# Side-chain swaps in a nanobody against a bacterial HIT domain protein

A single phenylalanine, set in a helix among isoleucines, marks the site studied here on a bacterial HIT domain-containing protein. The binder is a 116-residue nanobody. All structures and outcomes are computed rather than measured, so real binding may differ.

Target: MKEDCIFCKIAAGEIPSKTIYEDEEFRVILDISPAVKGHALIIPKDHYANLFELPEALAVKVMILARKLAAHMKEVLQCDGFNLVQNNGKAAGQTVFHFHMHLIPRFENDGNQDRLCWNQLEVSPEEMEEICSKLKLKEE

Starting nanobody: EVQLVESGGGLVQAGGSLRLSCAASGSTSNIAIMGWYRQAPGKQRVVVASIYRDGDAAYSNSVKGRFTISRDNAKNTVYLQMNSLKPEDTAVYYCWLLTRDYEQYWGQGTQVTVSS

Structure prediction before any mutation:
């Protein structure tokens, strides 16, 4: 646990939360500033700043847990859609540097359609090919 | 941008009562949770009680039933009524708040001493 990290304290139960699920590795809480009713956060109990620090085993487990919770929330809330959001770095909107995954149930008229919008970028065919070549990941 | 000022600590006999107050000033519109931590000598600072903007409150197991947290939203002030005090309640009590952006602010602390 990192002593001044708010999400470490929340995950450990040192700060009270509206907890909807807990096991030895994760705590899932309702966000205190929800975008919609049911907006939740999956928070590992150990401190990892972001996706790049998260152990592979926990990366697998968090996705399995997210799928399970999303299915449950869809049943209970009867939402029309669902966002999973995990931000890494200030430029991507991360403000607490403890890994957390947002679970955001969506409704057609929830007033939040602008939240996950980006402007489309026009890229020439040459630029697309160059970017593609640079980003190719080798097998194995 | 938020300042917290505690008052109400002191020396009390076991079984007695104290009431702590904490007023928040500055940029107070973004406050989500207010509460109290305490730090006994040589120990880590731990949560005692917290209260949401809507009045929903939570307590640590060690104080449940003996302490009551309350909040005056008009004054941005949080209170801790501490009844049936025990020597193990002796600590520096810190006012604390959490903003909607998950930023923490702390008071300077007030000493509570419970004698046998």
């Amino acid at each position: 646990m990192k002593e001044d990290c708010i999400f470490c304290k929340i995950a450990a139960g040192e700060i009270p939360s509206k907890t909807i699920y807990e096991d030895e590795e994760f705590r899932v809480i309702l966000d205190i500033s929800p975008a919609v009713k049911g907006h939740a956060l999956i928070i590992p109990k150990d401190h990892y700043a972001n996706l790049f620090e998260l152990p592979e085993a926990l990366a697998v487990k968090v996705m399995i847990l997210a799928r399970k919770l999303a299915a449950h929330m869809k049943e209970v809330l009867q939402c029309d859609g669902f966002n999973l959001v995990q931000n890494n770095g200030k430029a991507a909107g991360q403000t607490v540097f403890h890994f957390h995954m947002h679970l955001i149930p969506r409704f057609e008229n929830d007033g939040n359609q602008d939240r996950l919008c980006w402007n489309q970028l026009e890229v020439s065919p040459e630029e697309m090919e160059e970017i593609c070549s640079k980003l190719k990941l080798k097998e194995e | 941008e938020v300042q917290l000022v505690e008052s109400g600590g002191g020396l009390v006999q076991a079984g007695g009562s104290l009431r702590l107050s904490c007023a928040a000033s500055g940029s107070t519109s973004n406050i989500a949770i207010m509460g109290w931590y305490r730090q006994a000598p040589g120990k880590q600072r731990v949560v005692v009680a917290s209260i949401y903007r809507d009045g929903d409150a939570a307590y640590s197991n060690s104080v449940k039933g003996r302490f009551t947290i309350s909040r005056d939203n008009a004054k941005n002030t949080v209170y801790l009524q501490m009844n049936s005090l025990k020597p193990e309640d002796t600590a520096v009590y810190y006012c604390w708040l959490l903003t909607r952006d998950y930023e923490q602010y702390w008071g300077q602390g007030t000493q509570v001493t419970v004698s046998s």

Numbering runs sequentially along each chain and follows no antibody scheme. Every swap is in the nanobody, and each mutant is built on and compared with the template, the best design so far.

## 1. Positions 52 and 104

With tryptophan in place of Tyr52 and glutamate in place of Gln104, the binder is predicted to bind better. In CDR2, the larger ring extends its contact from target Lys18 to Ser17 and Ile32. In CDR3, the glutamate keeps target Ile6, reaches Ile15 and forms a salt bridge with Lys9. Either gain could be responsible, and both swaps enter the template.

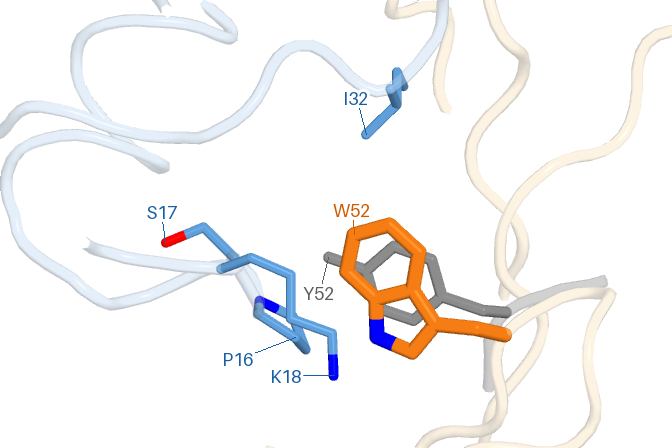
Tryptophan in place of Tyr52 near target Pro16, Ser17, Lys18 and Ile32, with the old side chain gray, the new one orange and the target blue. The close-ups each come from a single predicted structure, whose polar contacts are dashed; only those that persist from model to model count as bonds in the text.

## 2. Positions 56 and 104

For the mutant with tryptophan in place of both Asp56 and Glu104, predicted affinity falls sharply. The rings pack against the target, but the salt bridges to its Lys18 and Lys9 disappear. Extra bulk appears to be a poor substitute for charge pairing.

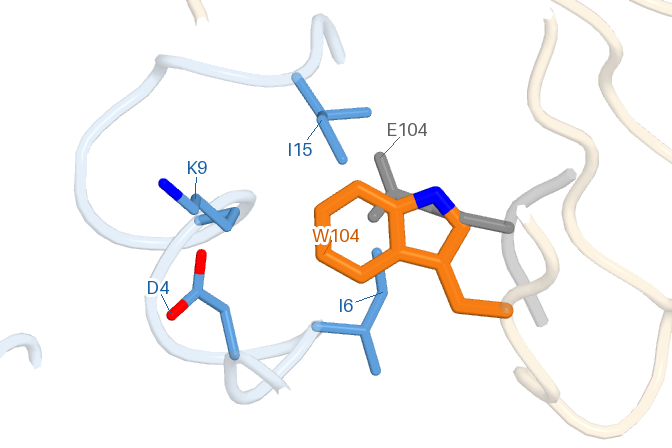
Tryptophan in place of Glu104 near target Asp4, Ile6, Lys9 and Ile15.

## 3. Positions 57, 58 and 99

Leucine in place of Ala57, glutamate in place of Ala58 and asparagine in place of Thr99 give a binder modelled as tighter than the template. Glu58 adds a second salt bridge to target Lys18, plausibly the main gain. Position 57 still lacks steady contact, and position 99 still only grazes target Ile32. All three swaps carry forward.

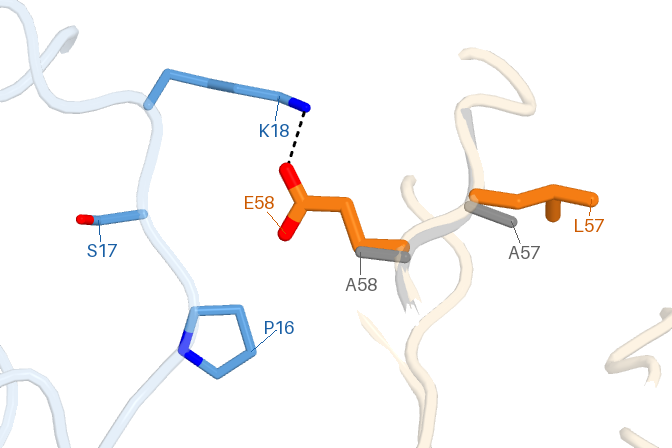
Glutamate in place of Ala58 and leucine in place of Ala57, with target Pro16, Ser17 and Lys18.

## 4. Positions 50, 98 and 102

With glycine in place of Ser50, valine in place of Leu98 and arginine in place of Tyr102, the binder is expected to bind much worse. Position 50 loses target Pro16, and the shorter valine loses Ile32. Arginine pairs with target Asp31 but gives up the tyrosine's packing on Ile10 and Leu41 and its hydrogen bond to the Ile32 backbone. A charge may sit poorly in this largely hydrophobic patch.

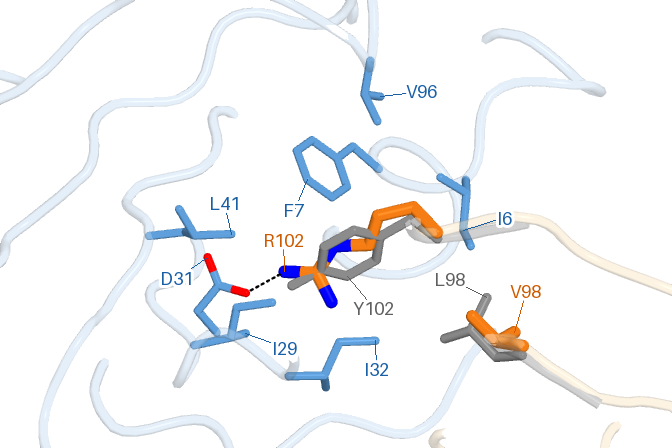
Arginine in place of Tyr102 and valine in place of Leu98 near target Ile6, Phe7, Asp31 and Ile32.

## 5. Positions 56 and 102

For leucine in place of Asp56 and phenylalanine in place of Tyr102, predicted affinity drops steeply. Phenylalanine preserves most of the packing but, lacking a hydroxyl, loses the hydrogen bonds to target Asp31 and the Ile32 backbone. Leucine touches target Lys18 without pairing with its charge. The binder's Asp54 takes up that lysine as Glu58 releases it, apparently without making up the loss.

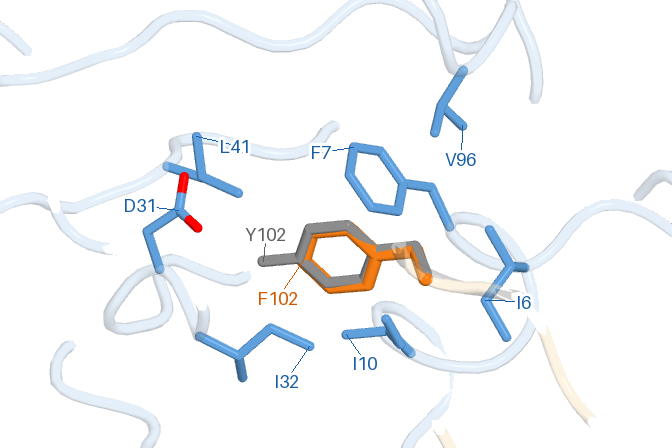
Phenylalanine in place of Tyr102 near target Phe7, Ile10, Asp31 and Ile32.

## 6. Positions 100 and 104

The mutant with asparagine in place of Arg100 and glycine in place of Glu104 is modelled as far looser than the template. Asparagine still rests against target Ser33, whereas glycine abandons both Ile6 and the Lys9 salt bridge. Position 104 is therefore the likelier cause.

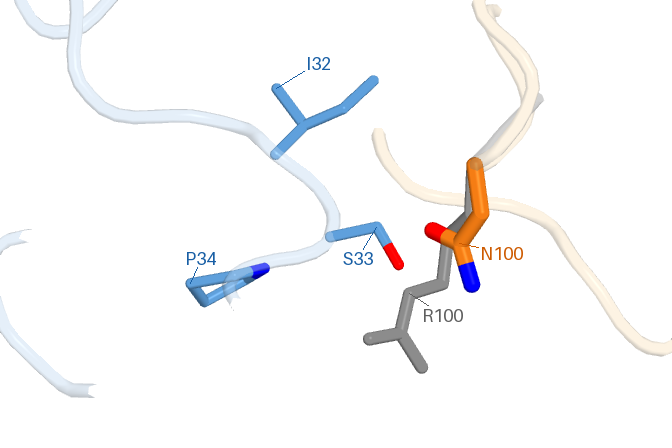
Asparagine in place of Arg100 near target Ile32, Ser33 and Pro34.

## 7. Positions 96 and 98

With valine in place of Trp96 and tyrosine in place of Leu98, predicted binding is much worse. Valine seems too small to cover target Ile15 and Pro16 as the tryptophan does. Tyrosine keeps target Ile6 and picks up Ile15, but loses Ile32.

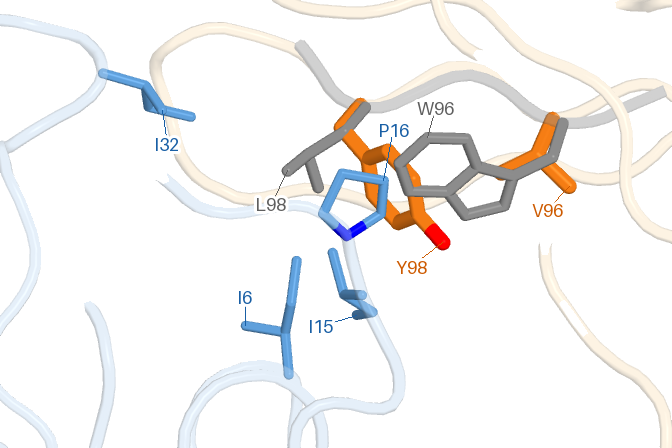
Tyrosine in place of Leu98 and valine in place of Trp96 near target Ile6, Ile15, Pro16 and Ile32.

## 8. Positions 56 and 96

For valine in place of Asp56 and methionine in place of Trp96, computed affinity falls. Valine merely brushes target Lys18, ending that salt bridge. Methionine holds neither Ile15 nor Pro16 of the target, suggesting that a flexible hydrophobic chain cannot replace the broad ring.

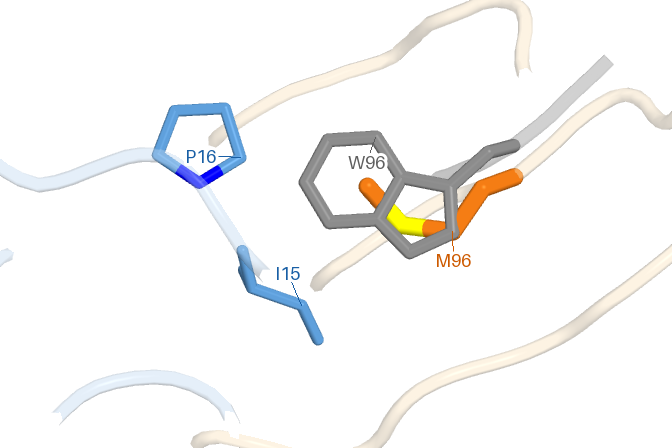
Methionine in place of Trp96 near target Ile15 and Pro16.

## 9. Positions 50 and 102

Tyrosine in place of Ser50 and methionine in place of Tyr102 yield a binder predicted to be far looser. The new ring at 50 touches only target Pro16, as serine does. Methionine retains target Ile6, Phe7 and Ile32 but loses Ile10, Leu41 and both hydrogen bonds, so hydrophobicity alone seems insufficient here.

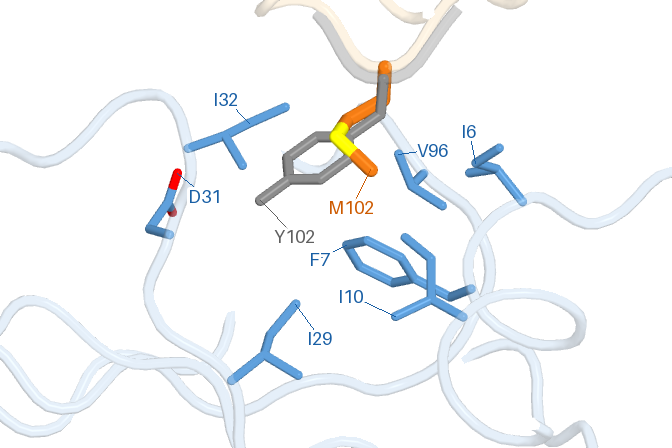
Methionine in place of Tyr102 near target Ile6, Phe7, Asp31 and Ile32.

## 10. Positions 56, 99 and 100

With serine in place of both Asp56 and Arg100, and glycine in place of Asn99, the binder is expected to bind worse. Position 99 still grazes target Ile32, while position 100 trades packing on Ser33 for a backbone hydrogen bond. The clearest loss is the salt bridge from position 56 to target Lys18, which neutral serine cannot form.

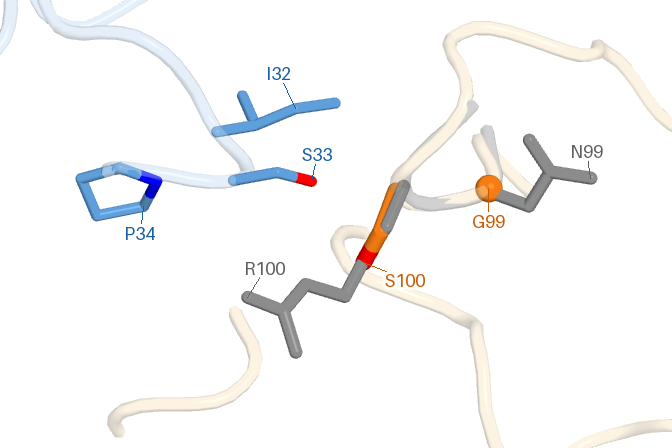
Serine in place of Arg100 and glycine in place of Asn99 near target Ile32, Ser33 and Pro34.

## 11. Positions 50 and 102

For threonine in place of Ser50 and histidine in place of Tyr102, predicted affinity falls sharply. The smaller histidine ring makes neither hydrogen bond and misses target Ile10 and Leu41. Threonine hardly meets target Pro16, and the binder's Val47 and Trp96 also lose that proline, so both swaps may contribute.

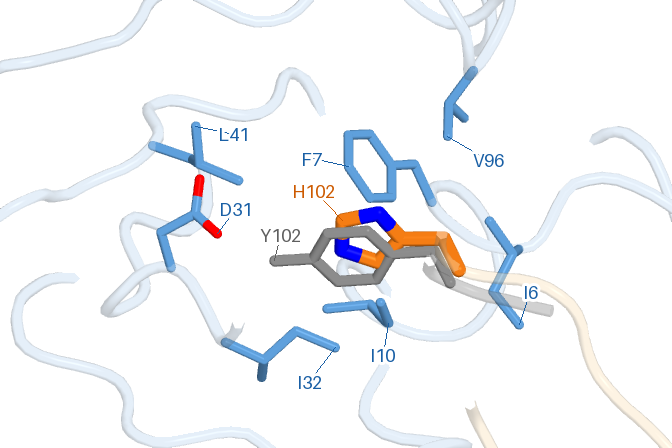
Histidine in place of Tyr102 near target Phe7, Ile10, Asp31 and Leu41.

## 12. Positions 32, 102 and 104

The mutant with leucine in place of Ala32, phenylalanine in place of Tyr102 and aspartate in place of Glu104 is modelled as much looser than the template. The swaps enlarge a CDR1 residue touching target Ile32, remove a hydroxyl and shorten the acid that pairs with target Lys9. No reliable binding geometry emerges, so contacts cannot explain the result.

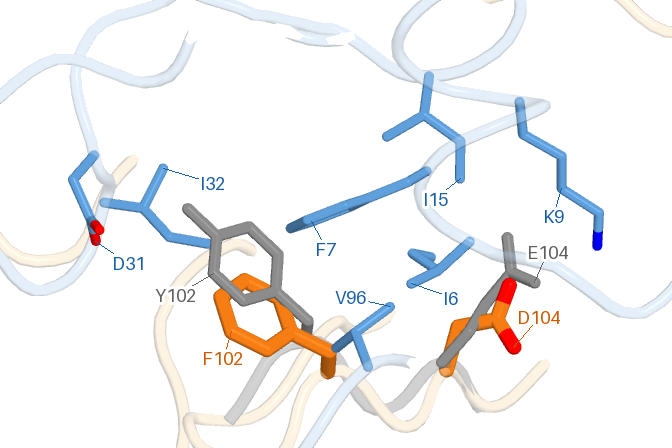
Phenylalanine in place of Tyr102 and aspartate in place of Glu104, with target Phe7, Lys9 and Asp31.

## 13. Positions 100 and 102

With lysine in place of Arg100 and phenylalanine in place of Tyr102, predicted binding is worse. Lysine keeps the charge and forms a backbone hydrogen bond with target Ser33. Phenylalanine again packs well without bonding to target Asp31 or Ile32. Because the other swap is conservative, this mutant points most directly to the tyrosine hydroxyl, although Glu58 also loses its salt bridge.

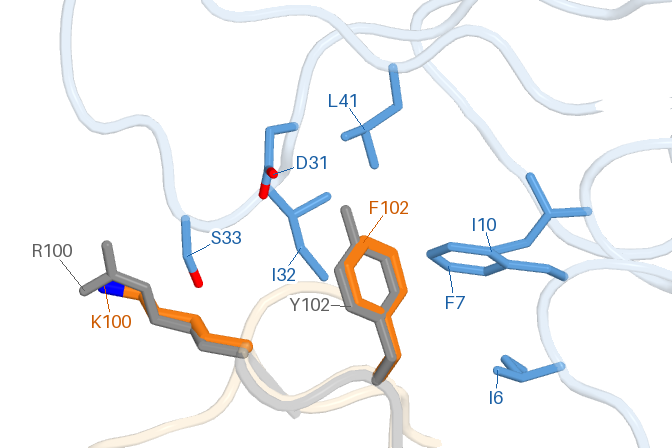
Phenylalanine in place of Tyr102 and lysine in place of Arg100 near target Asp31, Ile32 and Ser33.

## 14. Positions 32, 50 and 100

For glycine in place of both Ala32 and Arg100, with asparagine in place of Ser50, computed affinity drops steeply. Position 32 loses target Ile32, and the other two only skim Ser33 and Pro16 respectively. A new hydrogen bond from the binder's Arg53 to the target's Ile32 backbone appears not to compensate.

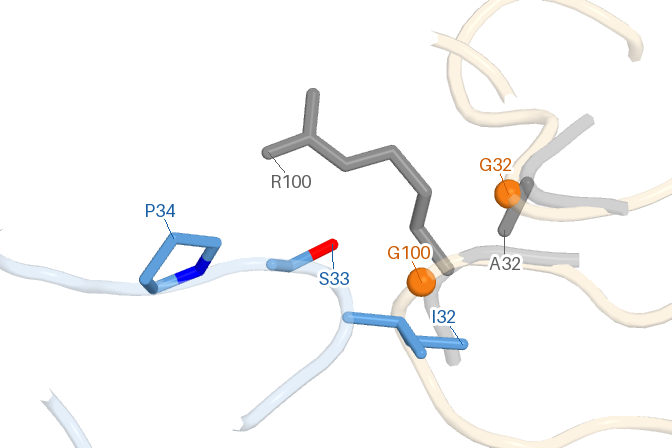
Glycine in place of Arg100 and Ala32 near target Ile32, Ser33 and Pro34.

## 15. Positions 32 and 50

Glycine in place of both Ala32 and Ser50 gives a binder predicted to be on par with the template, which is retained. The two positions largely let go of target Ile32 and Pro16, but neighbours may compensate: the binder's Trp52 reaches the isoleucine, and its Ile33 and Glu58 reach the proline. Glu58 loses its salt bridge, which thus seems dispensable here. These glycines are unlikely to be the main liability in mutants 4 and 14.

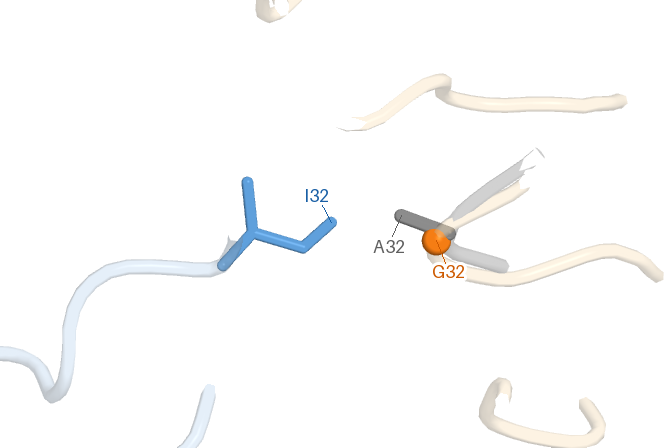
Glycine in place of Ala32 beside target Ile32.

## 16. Positions 52 and 98

With leucine in place of Trp52 and tyrosine in place of Leu98, the binder is expected to bind much worse. Leucine keeps target Pro16 but loses Ser17 and Lys18, while tyrosine adds Ile15 to its Ile6 and Ile32 contacts. The binder's Tyr37 also loses its hydrogen bond to the target's Glu14 backbone. The missing tryptophan surface may be responsible, but a poor fit of tyrosine remains possible.

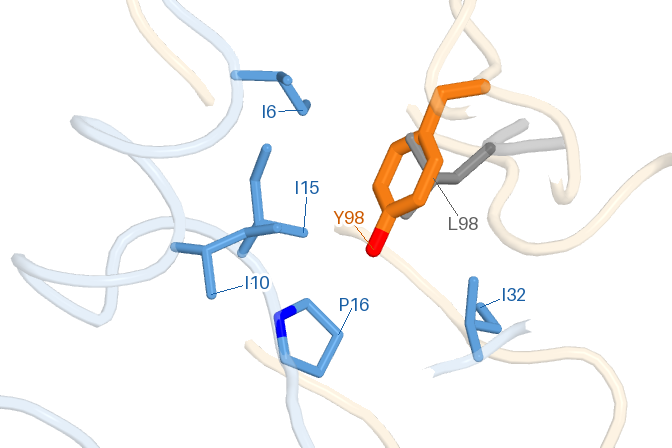
Tyrosine in place of Leu98 near target Ile6, Ile15 and Ile32.

## The final design and what the target favors

The best design is mutant 3, which carries Trp52, Leu57, Glu58, Asn99 and Glu104. Its interface is modelled with confidence, and it is predicted to bind far better than the starting nanobody.

Final nanobody: EVQLVESGGGLVQAGGSLRLSCAASGSTSNIAIMGWYRQAPGKQRVVVASIWRDGDLEYSNSVKGRFTISRDNAKNTVYLQMNSLKPEDTAVYYCWLLNRDYEEYWGQGTQVTVSS

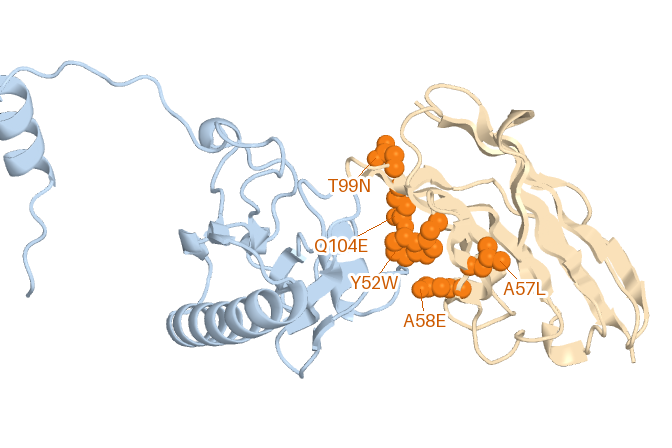
The final complex, with the target pale blue, the binder pale orange and side chains that differ from the start as orange spheres.

Since swaps always come in groups, preferences at single positions are inferences. The predictions favor tyrosine at binder position 102, which packs against target Ile6, Phe7, Ile10 and Leu41 while hydrogen bonding to Asp31 and the Ile32 backbone. They favor tryptophans at 52 and 96 to cover the target loop from Ile15 to Lys18, and leucine at 98 against target Ile6 and Ile32. Acids suit the target's lysines: Asp56, supported by Glu58, for Lys18, and Glu104 for Lys9.

Binder positions 32 and 50 appear to do best when small, and no replacement of Arg100 accompanies a predicted gain. The changes to avoid are removing the hydroxyl or ring at 102, shrinking either tryptophan, and neutralizing the acids at 56 and 104.